A tryptophan, with a histidine next to it in the chain, marks the surface studied here on a protein tyrosine phosphatase from an unclassified Enterobacter. The binding partner is a helical minibinder of 74 residues. All structures and binding effects below come from computation, and none should be taken as an experimental measurement.

Target sequence, possibly one domain of the protein: MVRSVLVICSGNLCRSPIAERLLRRDCIGLAVDSAGTLEVPAHLADPLAASLCSGSGLTLAGHSPRKLTVEMARQYDLLLAMEPHHISEIVALAPWARGKTLLFGHWSRRRAIPDPWRRGPAFFEHVFGLLEQDAREWALRLNSHE

Starting binder: SEEERREFRAELRVLRANGYSDPTAFKAIIWSEPAYEGEFEEAIEGMEEDVRRKFRRARRLAQEWRRRVRRARR

In silico complex, binder last:
């Protein structure tokens, strides 16, 4: 049984905090956290991300952006990255992690989840929808413990 | 789709019945997909040898099972 998942994007401000909350909601007994490949000077998730989550009954309260470390990469059964370049960045940091690193969009023909940063609210809503769809597909397989 | 989810669950049960742990079995099913043909050995290169052997075996079993299921659907 996969017991732990780490979700990774660039800044840990937009995509991965949302995906983390969606997986926590949809998965039973799964430890889910998130991180970014970049160190950012922000202390909270992106305000648009928080607004979209609130509209769907989710909260990003308590989220603190953090940079992926080698130790973090080791601690999880599965790493889920938003884009192919994030996989490359994870492998550069932790080469042994490739075989447990997959795209968040794997079940949707391995689609990349595009960066909503500075793209406006409508595009962010589109990205939120992609995250919801893919989180559900992950949850339906991760909850297959029967 | 629901059918894809049911197939994944069935594959997972087969690997479990053959003694593969859930994290290995789960990943082996995904890495057995045709889209990953040619990428698998590189993906496990940094793992310990006993882990790689187990992963290879689990992946082969998933591939064999998938072939049998596909044939039976004809």
């Amino acid at each position: 049984m996969v017991r732990s998942v780490l979700v990774i994007c660039s800044g840990n401000l937009c995509r991965s905090p949302i995906a983390e909350r969606l997986l926590r909601r949809d998965c039973i007994g799964l430890a889910v956290d998130s991180a970014g490949t970049l160190e950012v000077p922000a202390h909270l998730a992106d305000p648009l991300a928080a607004s979209l989550c609130s509209g769907s009954g989710l909260t990003l309260a308590g989220h603190s952006p953090r940079k992926l470390t080698v130790e973090m990469a080791r601690q999880y059964d599965l790493l889920l990255a938003m884009e192919p370049h994030h996989i490359s960045e994870i492998v550069a940091l932790a080469p042994w992690a490739r075989g447990k690193t997959l795209l968040f969009g794997h079940w949707s023909r391995r689609r990349a989840i595009p960066d909503p940063w500075r793209r406006g609210p409508a595009f962010f809503e589109h990205v939120f929808g992609l995250l919801e769809q893919d989180a559900r597909e992950w949850a339906l397989r991760l909850n297959s413990h029967e | 789709s629901e059918e894809e989810r049911r197939e994944f669950r069935a594959e997972l049960r087969v690997l479990r019945a053959n003694g593969y742990s859930d994290p290995t079995a789960f990943k082996a099913i995904i890495w057995s997909e045709p889209a990953y043909e040619g990428e698998f050995e590189e993906a496990i290169e940094g793992m310990e040898e006993d882990v790689r052997r187990k992963f290879r075996r689990a992946r082969r079993l998933a591939q064999e099972w998938r072939r049998r299921v596909r044939r039976a659907r004809r």

That tryptophan is the target's W107, and its neighbour is H106. The binder's first two helices lie across this region, while the loops around its third helix reach toward the target's R98 and G99. Every mutation is in the binder, and each mutant is built on and compared with the current lead, initially the starting design.

## Mutant 1: D22L

What happens when leucine replaces the aspartate just before helix 2?

Result: D22L is predicted to bind far more weakly, and the starting design remains the lead. D22 rests against the target's M1 and hydrogen-bonds to its backbone. Leucine cannot make that bond, and the mutant has no reliable modelled placement. An aspartate just ahead of a helix often stabilizes its first turn, so the binder's own shape may also suffer.

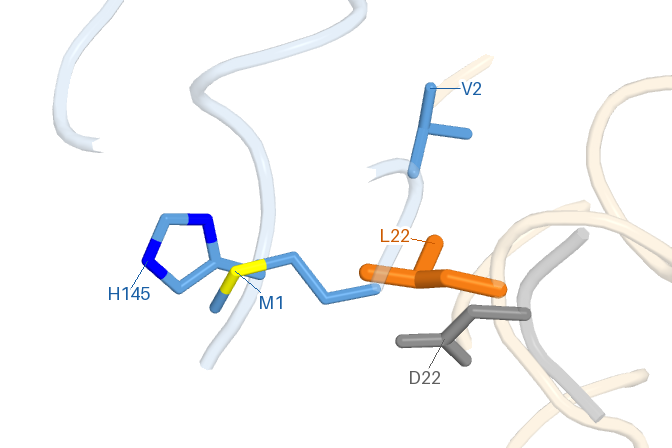
D22L near the target's M1, V2 and H145, with the old side chain gray, the new one orange and target residues blue. Here and below, any dashes link polar atoms that lie close in one sampled model; only those that persist from model to model count as bonds in the text.

## Mutant 2: R5Y+F8I+G46W

How does the binder respond to two changes in helix 1 and a tryptophan in the loop after helix 3?

Result: Predicted binding is much weaker, so the mutations are dropped. In the lead, R5 forms a salt bridge with the target's E137 and touches L140, F8 lies against the target's W107 and R141, and G46 only grazes the target's W96. The mutant gives up a charge and an aromatic ring in helix 1 and adds bulk to the loop. Its position on the target is uncertain, and no single mutation can be blamed.

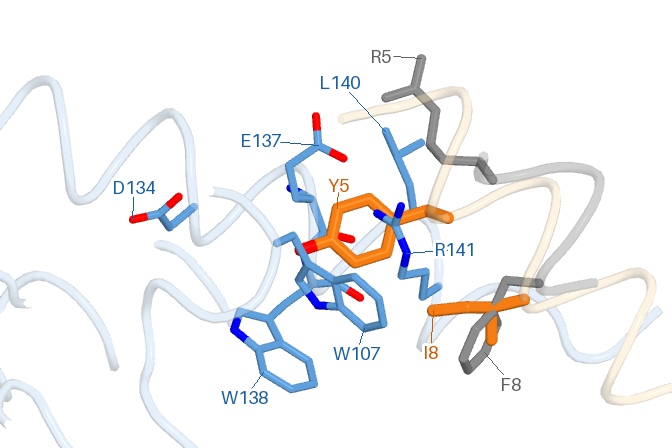
R5Y and F8I, overlaid on the earlier design's pose, near the target's W107, E137, L140 and R141.

## Mutant 3: E33L

Can leucine stand in for a glutamate in the loop after helix 2?

Result: This mutant is expected to bind much more weakly and is set aside. E33 hydrogen-bonds to the target's H106, which leucine's side chain cannot do, and no dependable arrangement of the complex emerges. The histidine probably needs a polar partner here.

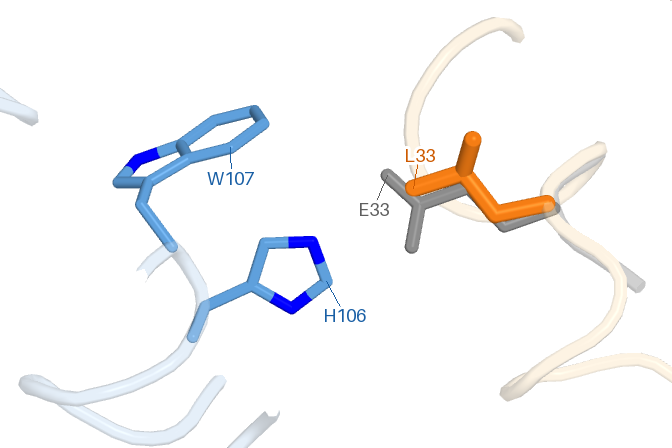
E33L, overlaid on the earlier design's pose, beside the target's H106 and W107.

## Mutant 4: I30R

What does an arginine do at position 30, in helix 2?

Result: I30R brings a large drop in predicted binding, and the lead is unchanged. I30 nestles among the target's L102, H106, W107 and W138. Arginine would put a long, charged side chain into this largely nonpolar pocket, a likely reason why the mutant finds no convincing fit.

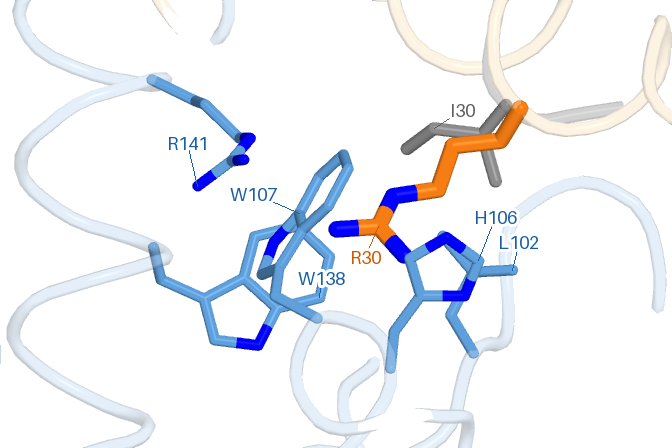
I30R, overlaid on the earlier design's pose, among the target's L102, H106, W107, W138 and R141.

## Mutant 5: W65H

Does it matter whether helix 4 carries a tryptophan or a histidine?

Result: W65H is predicted to bind more tightly and becomes the current lead. Neither residue keeps up any contact with the target, so the interface does not explain the gain. Replacing a large hydrophobic ring with a smaller, polar one may suit the binder's own fold.

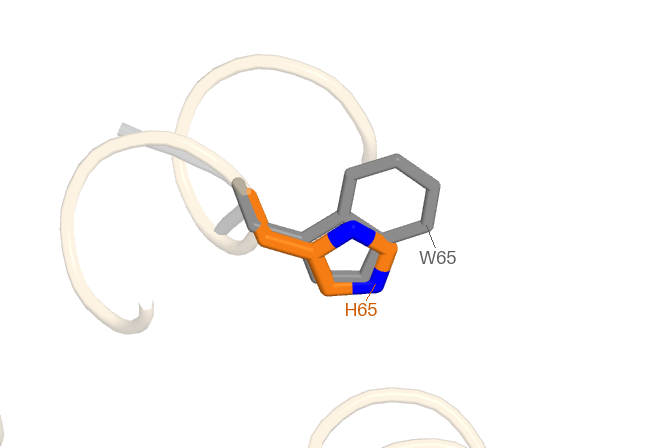
W65H, with no target residue close enough to be drawn.

## Mutant 6: R5L

What follows when leucine replaces this arginine in helix 1?

Result: Tighter binding is predicted, and R5L joins W65H in the lead. R5 has its salt bridge with the target's E137, but it also sits close to the like charge of the target's R141. L5 gives up the bridge and lies against both L140 and R141. Relief of repulsion and a good nonpolar fit plausibly outweigh the lost ion pair.

Nearby, the binder's R9 gains a hydrogen bond to the backbone of the target's L140. The binder's L12 loses touch with the target's M1, and its R16 loses a bond to the backbone of the target's H145.

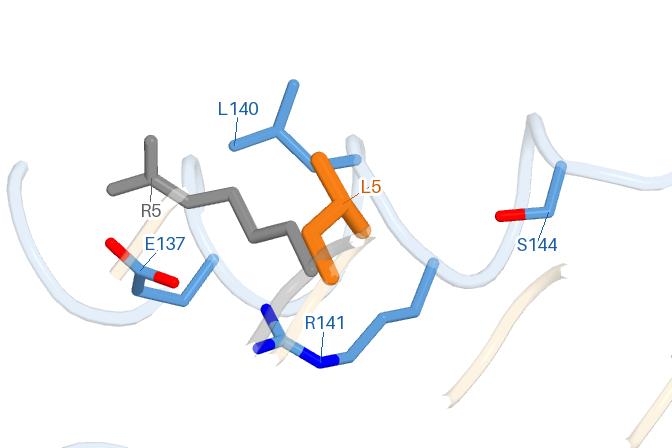
R5L beside the target's E137, L140, R141 and S144.

## Mutant 7: E4Q+L5M+F8M

How does helix 1 fare with a glutamine and two methionines?

Result: The mutant is predicted to bind far more weakly and is not kept. E4 only brushes the target's R141, whereas L5 sits against the target's L140 and R141, and F8 against its W107 and R141. Methionine is hydrophobic too, but it is more flexible and lacks both leucine's branch and phenylalanine's flat face. Shape may therefore matter, although the complex is too uncertain to inspect and the three effects cannot be separated.

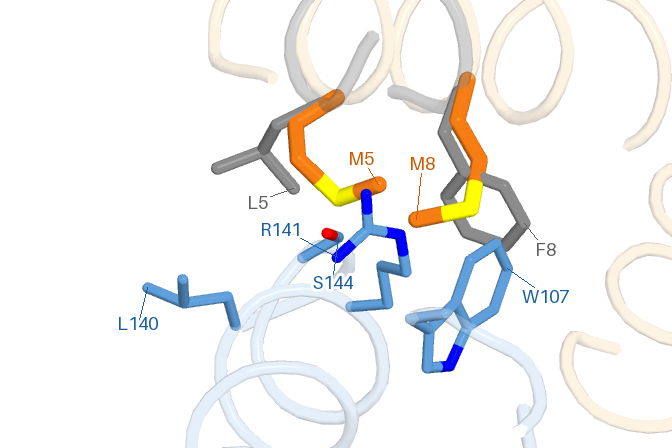
L5M and F8M, overlaid on the earlier design's pose, near the target's W107, L140, R141 and S144.

## Mutant 8: P34S

What if serine replaces the proline in the loop after helix 2?

Result: Predicted binding is essentially unchanged, and the lead keeps P34. Neither side chain engages the target in a lasting way. The loop apparently manages without proline's rigidity.

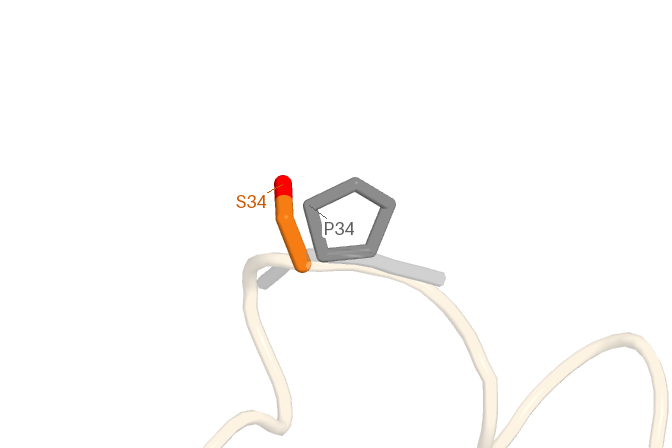
P34S, with no target residue near enough to be shown.

## Mutant 9: L5E+L12K+D22I

What comes of putting two charges into helix 1 and an isoleucine before helix 2?

Result: Binding is expected to be much weaker, and the lead stands. L5 covers the target's L140 and R141, L12 touches the target's H145, and D22 now only skims the target's M1. The mutant has no trustworthy placement. Charging two nonpolar contacts could be costly, but so could removing D22, as mutant 1 suggests.

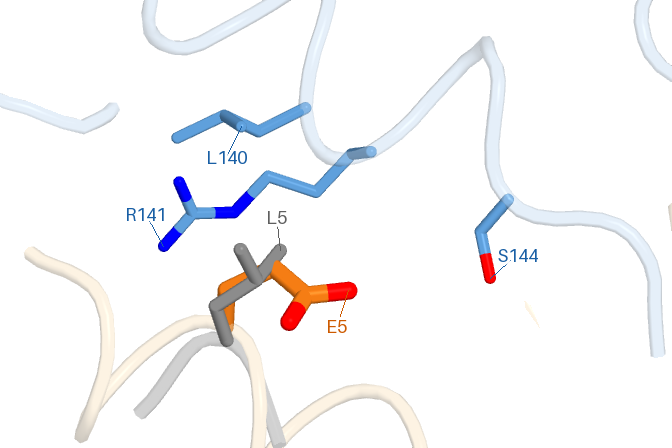
L5E near the target's L140, R141 and S144.

## Mutant 10: I30L

What happens when isoleucine in helix 2 gives way to its isomer?

Result: I30L is predicted to bind far more weakly, so I30 stays. Leucine offers the target's L102, H106, W107 and W138 the same size and hydrophobicity, yet the mutant cannot be placed with assurance. Taken with I30R, this suggests that the pocket selects for shape, including isoleucine's branch close to the backbone.

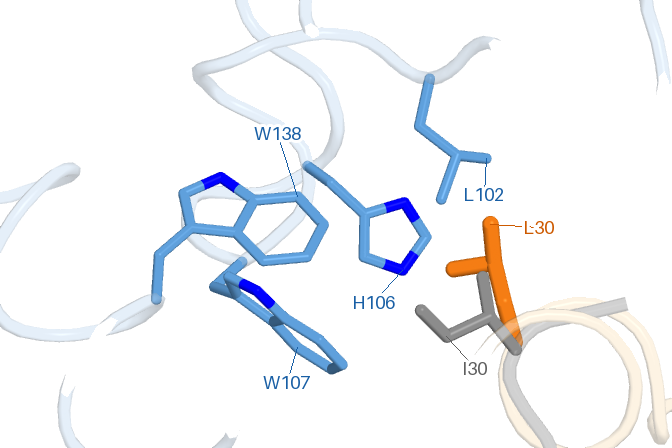
I30L, overlaid on the earlier design's pose, among the target's L102, H106, W107 and W138.

## Mutant 11: Y36N

Can asparagine take the place of the tyrosine in the loop after helix 2?

Result: A large loss of binding is predicted, and Y36N is discarded. Y36 both leans on the target's H106 and hydrogen-bonds to it. N36 bonds instead to the target's R110, which also picks up a hydrogen bond from the binder's A35 backbone and a salt bridge from its E39.

Meanwhile the binder's I30 loses contact with H106, and its R9 and K27 lose their bonds to the backbone of the target's L140 and D77, respectively. New polar links to R110 seem a poor trade for the hold on H106.

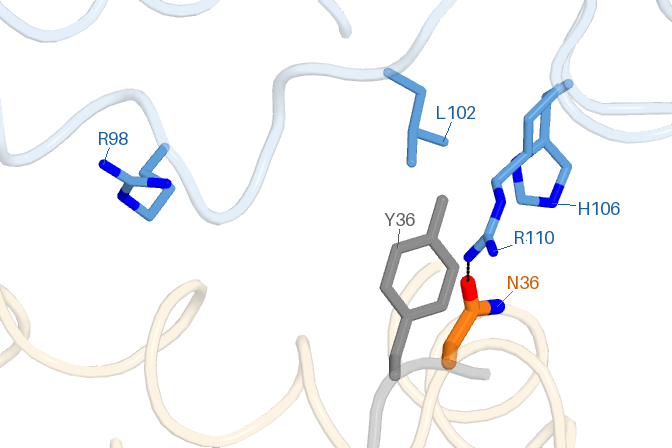
Y36N near the target's R98, L102, H106 and R110.

## Mutant 12: L5V+F8D+D22W

How do a valine and an aspartate in helix 1 combine with a tryptophan before helix 2?

Result: This combination binds much more weakly in the prediction and goes no further. Valine has less reach than L5 toward the target's L140 and R141. Aspartate replaces the F8 ring that meets the target's W107 and R141, and tryptophan adds bulk where D22 lightly touches the target's M1. Any of these could account for the absence of a well-defined complex.

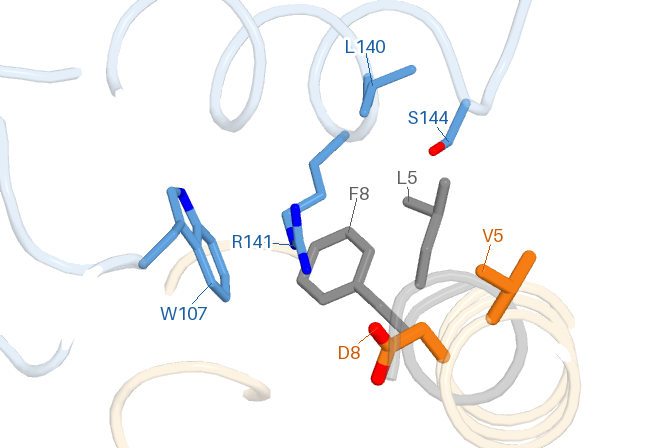
F8D and L5V, overlaid on the earlier design's pose, near the target's W107, L140, R141 and S144.

## Mutant 13: D22G+E39I+F55N

What is the effect of changing two loop positions along with one in helix 4?

Result: The computed binding is far weaker, leaving the lead as it is. E39 forms a salt bridge with the target's R98, which isoleucine cannot keep. D22 and F55 make only glancing contact with the target's M1 and G99, respectively, but may support the binder's fold. With no reliable placement for the mutant, the cause remains open.

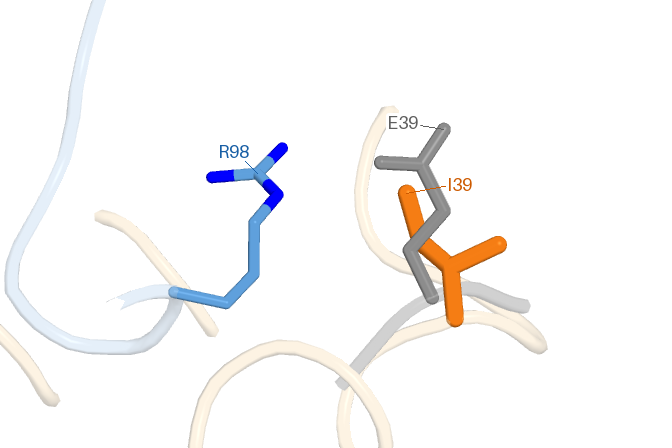
E39I, overlaid on the earlier design's pose, beside the target's R98.

## Mutant 14: A35V

What does a slightly larger side chain do just before the binder's Y36?

Result: A35V is expected to bind much more weakly and is not adopted. A35 hardly reaches the target's R110, while V35 presses against it. The binder's E39 and E42 gain salt bridges to the target's R110 and R98, respectively, and its K27 trades a bond to the target's D77 backbone for contact with L78.

However, the binder's I30 pulls away from the target's H106 and W138. As with Y36N, gains at the rim accompany a loosened centre, suggesting that the extra bulk shifts the binder out of its best seat.

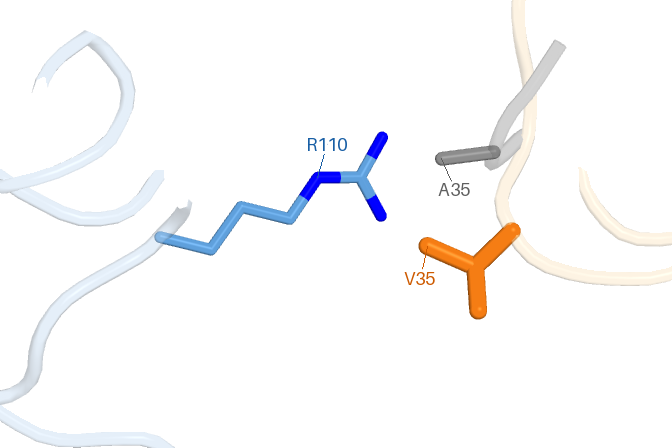
A35V beside the target's R110.

## Mutant 15: K27R

What changes when one positive residue replaces another in helix 2?

Result: K27R is predicted to bind about as tightly as the lead, which keeps K27. Both side chains hydrogen-bond to the backbone of the target's D77 and lie along its K100. The binder's F26 and F55 gain contact with the target's L78 and G99, respectively, while its R9 leaves the target's S144, with no evident net effect.

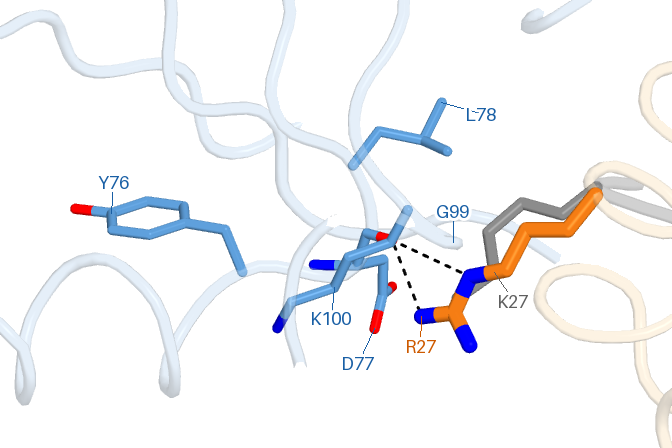
K27R near the target's D77, L78, G99 and K100.

## Mutant 16: R16K+K27L+G46H

What happens with a lysine in helix 1, a leucine in helix 2 and a histidine after helix 3?

Result: The mutant is predicted to bind more tightly, and all three mutations enter the lead. R16 touches and hydrogen-bonds to the target's H145. K16 stays against that residue, bonds to its backbone and also reaches the target's M1. L27 gives up the bond to the target's D77 but keeps contact with its K100, without placing a positive charge beside that lysine.

Where G46 scarcely meets the target's W96, H46 lays a ring against both P95 and W96. Each change could help, but none is tested alone.

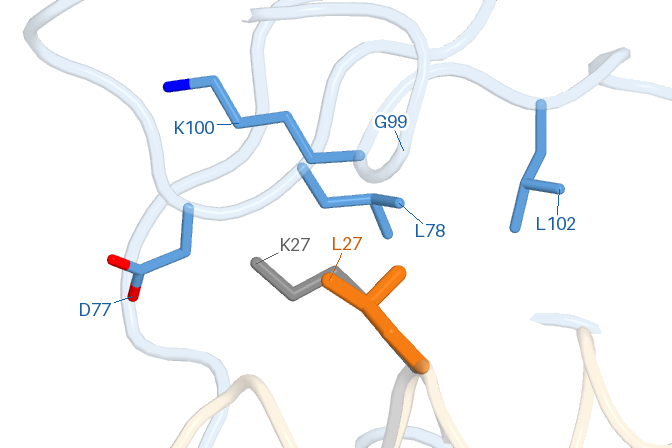
K27L near the target's D77, L78, G99, K100 and L102.

## Mutant 17: I29A

What if the isoleucine next to the binder's I30 is trimmed to alanine?

Result: No real change in binding is predicted, and I29 is retained. Neither residue has a persistent contact with the target, which probably explains the tolerance. Elsewhere, the binder's E39 gains a salt bridge to the target's R110, while its R9 and K16 lose contact with the target's S144 and M1, respectively.

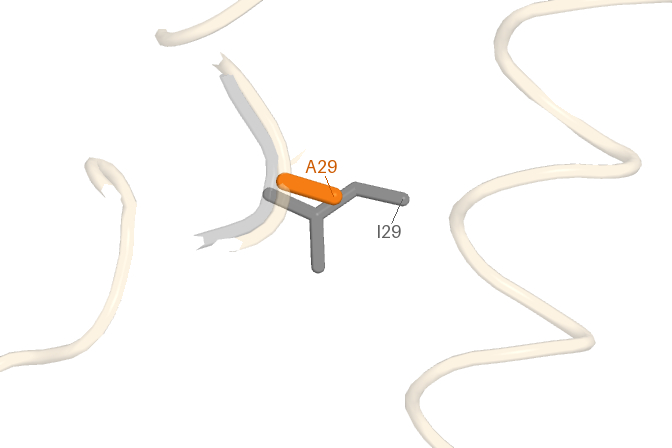
I29A, with no target residue within drawing range.

## What the target wants

The best design is mutant 16, which carries R5L+R16K+K27L+G46H+W65H. It is predicted to bind far more tightly than the starting design, and its interface is modelled with confidence.

Final binder: SEEELREFRAELRVLKANGYSDPTAFLAIIWSEPAYEGEFEEAIEHMEEDVRRKFRRARRLAQEHRRRVRRARR

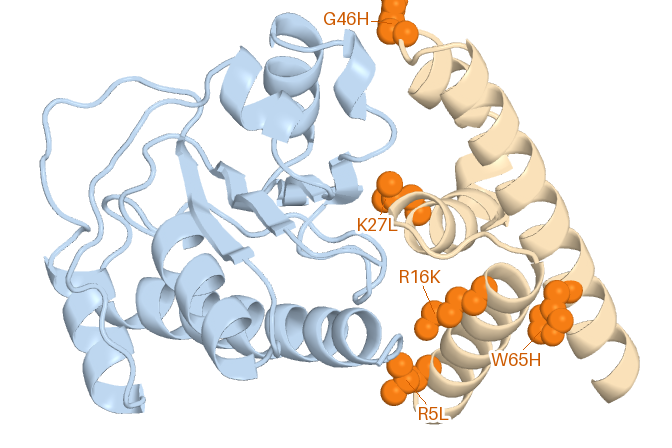
The whole final complex, with the target pale blue, the binder pale orange and the side chains that differ from the start as orange spheres.

At the centre, the predictions favor isoleucine at binder position 30, in the pocket formed by the target's L102, H106, W107 and W138. The binder's aromatic residues surround it: F8 against the target's W107 and R141, F26 against V2, W138, R141 and L142, and W31 against R98, G99 and L102. Of these three, F26 and W31 are never varied, and F8 changes only in combinations. The target's H106 is best served by hydrogen bonds from the binder's E33 and Y36, with the tyrosine ring lying against it.

At the edges, the predictions favor leucine at binder position 5, over the target's L140 and R141, and a retained aspartate at 22. They also favor K16, L27 and H46 as a set, and histidine over tryptophan at 65, away from the interface. Positions 29 and 34 tolerate the smaller residues tried.

The predictions argue against charge or altered branching at binder position 30, loss of the partners of the target's H106, and added bulk at position 35. New salt bridges at the rim do not appear to make up for a looser fit in the central pocket.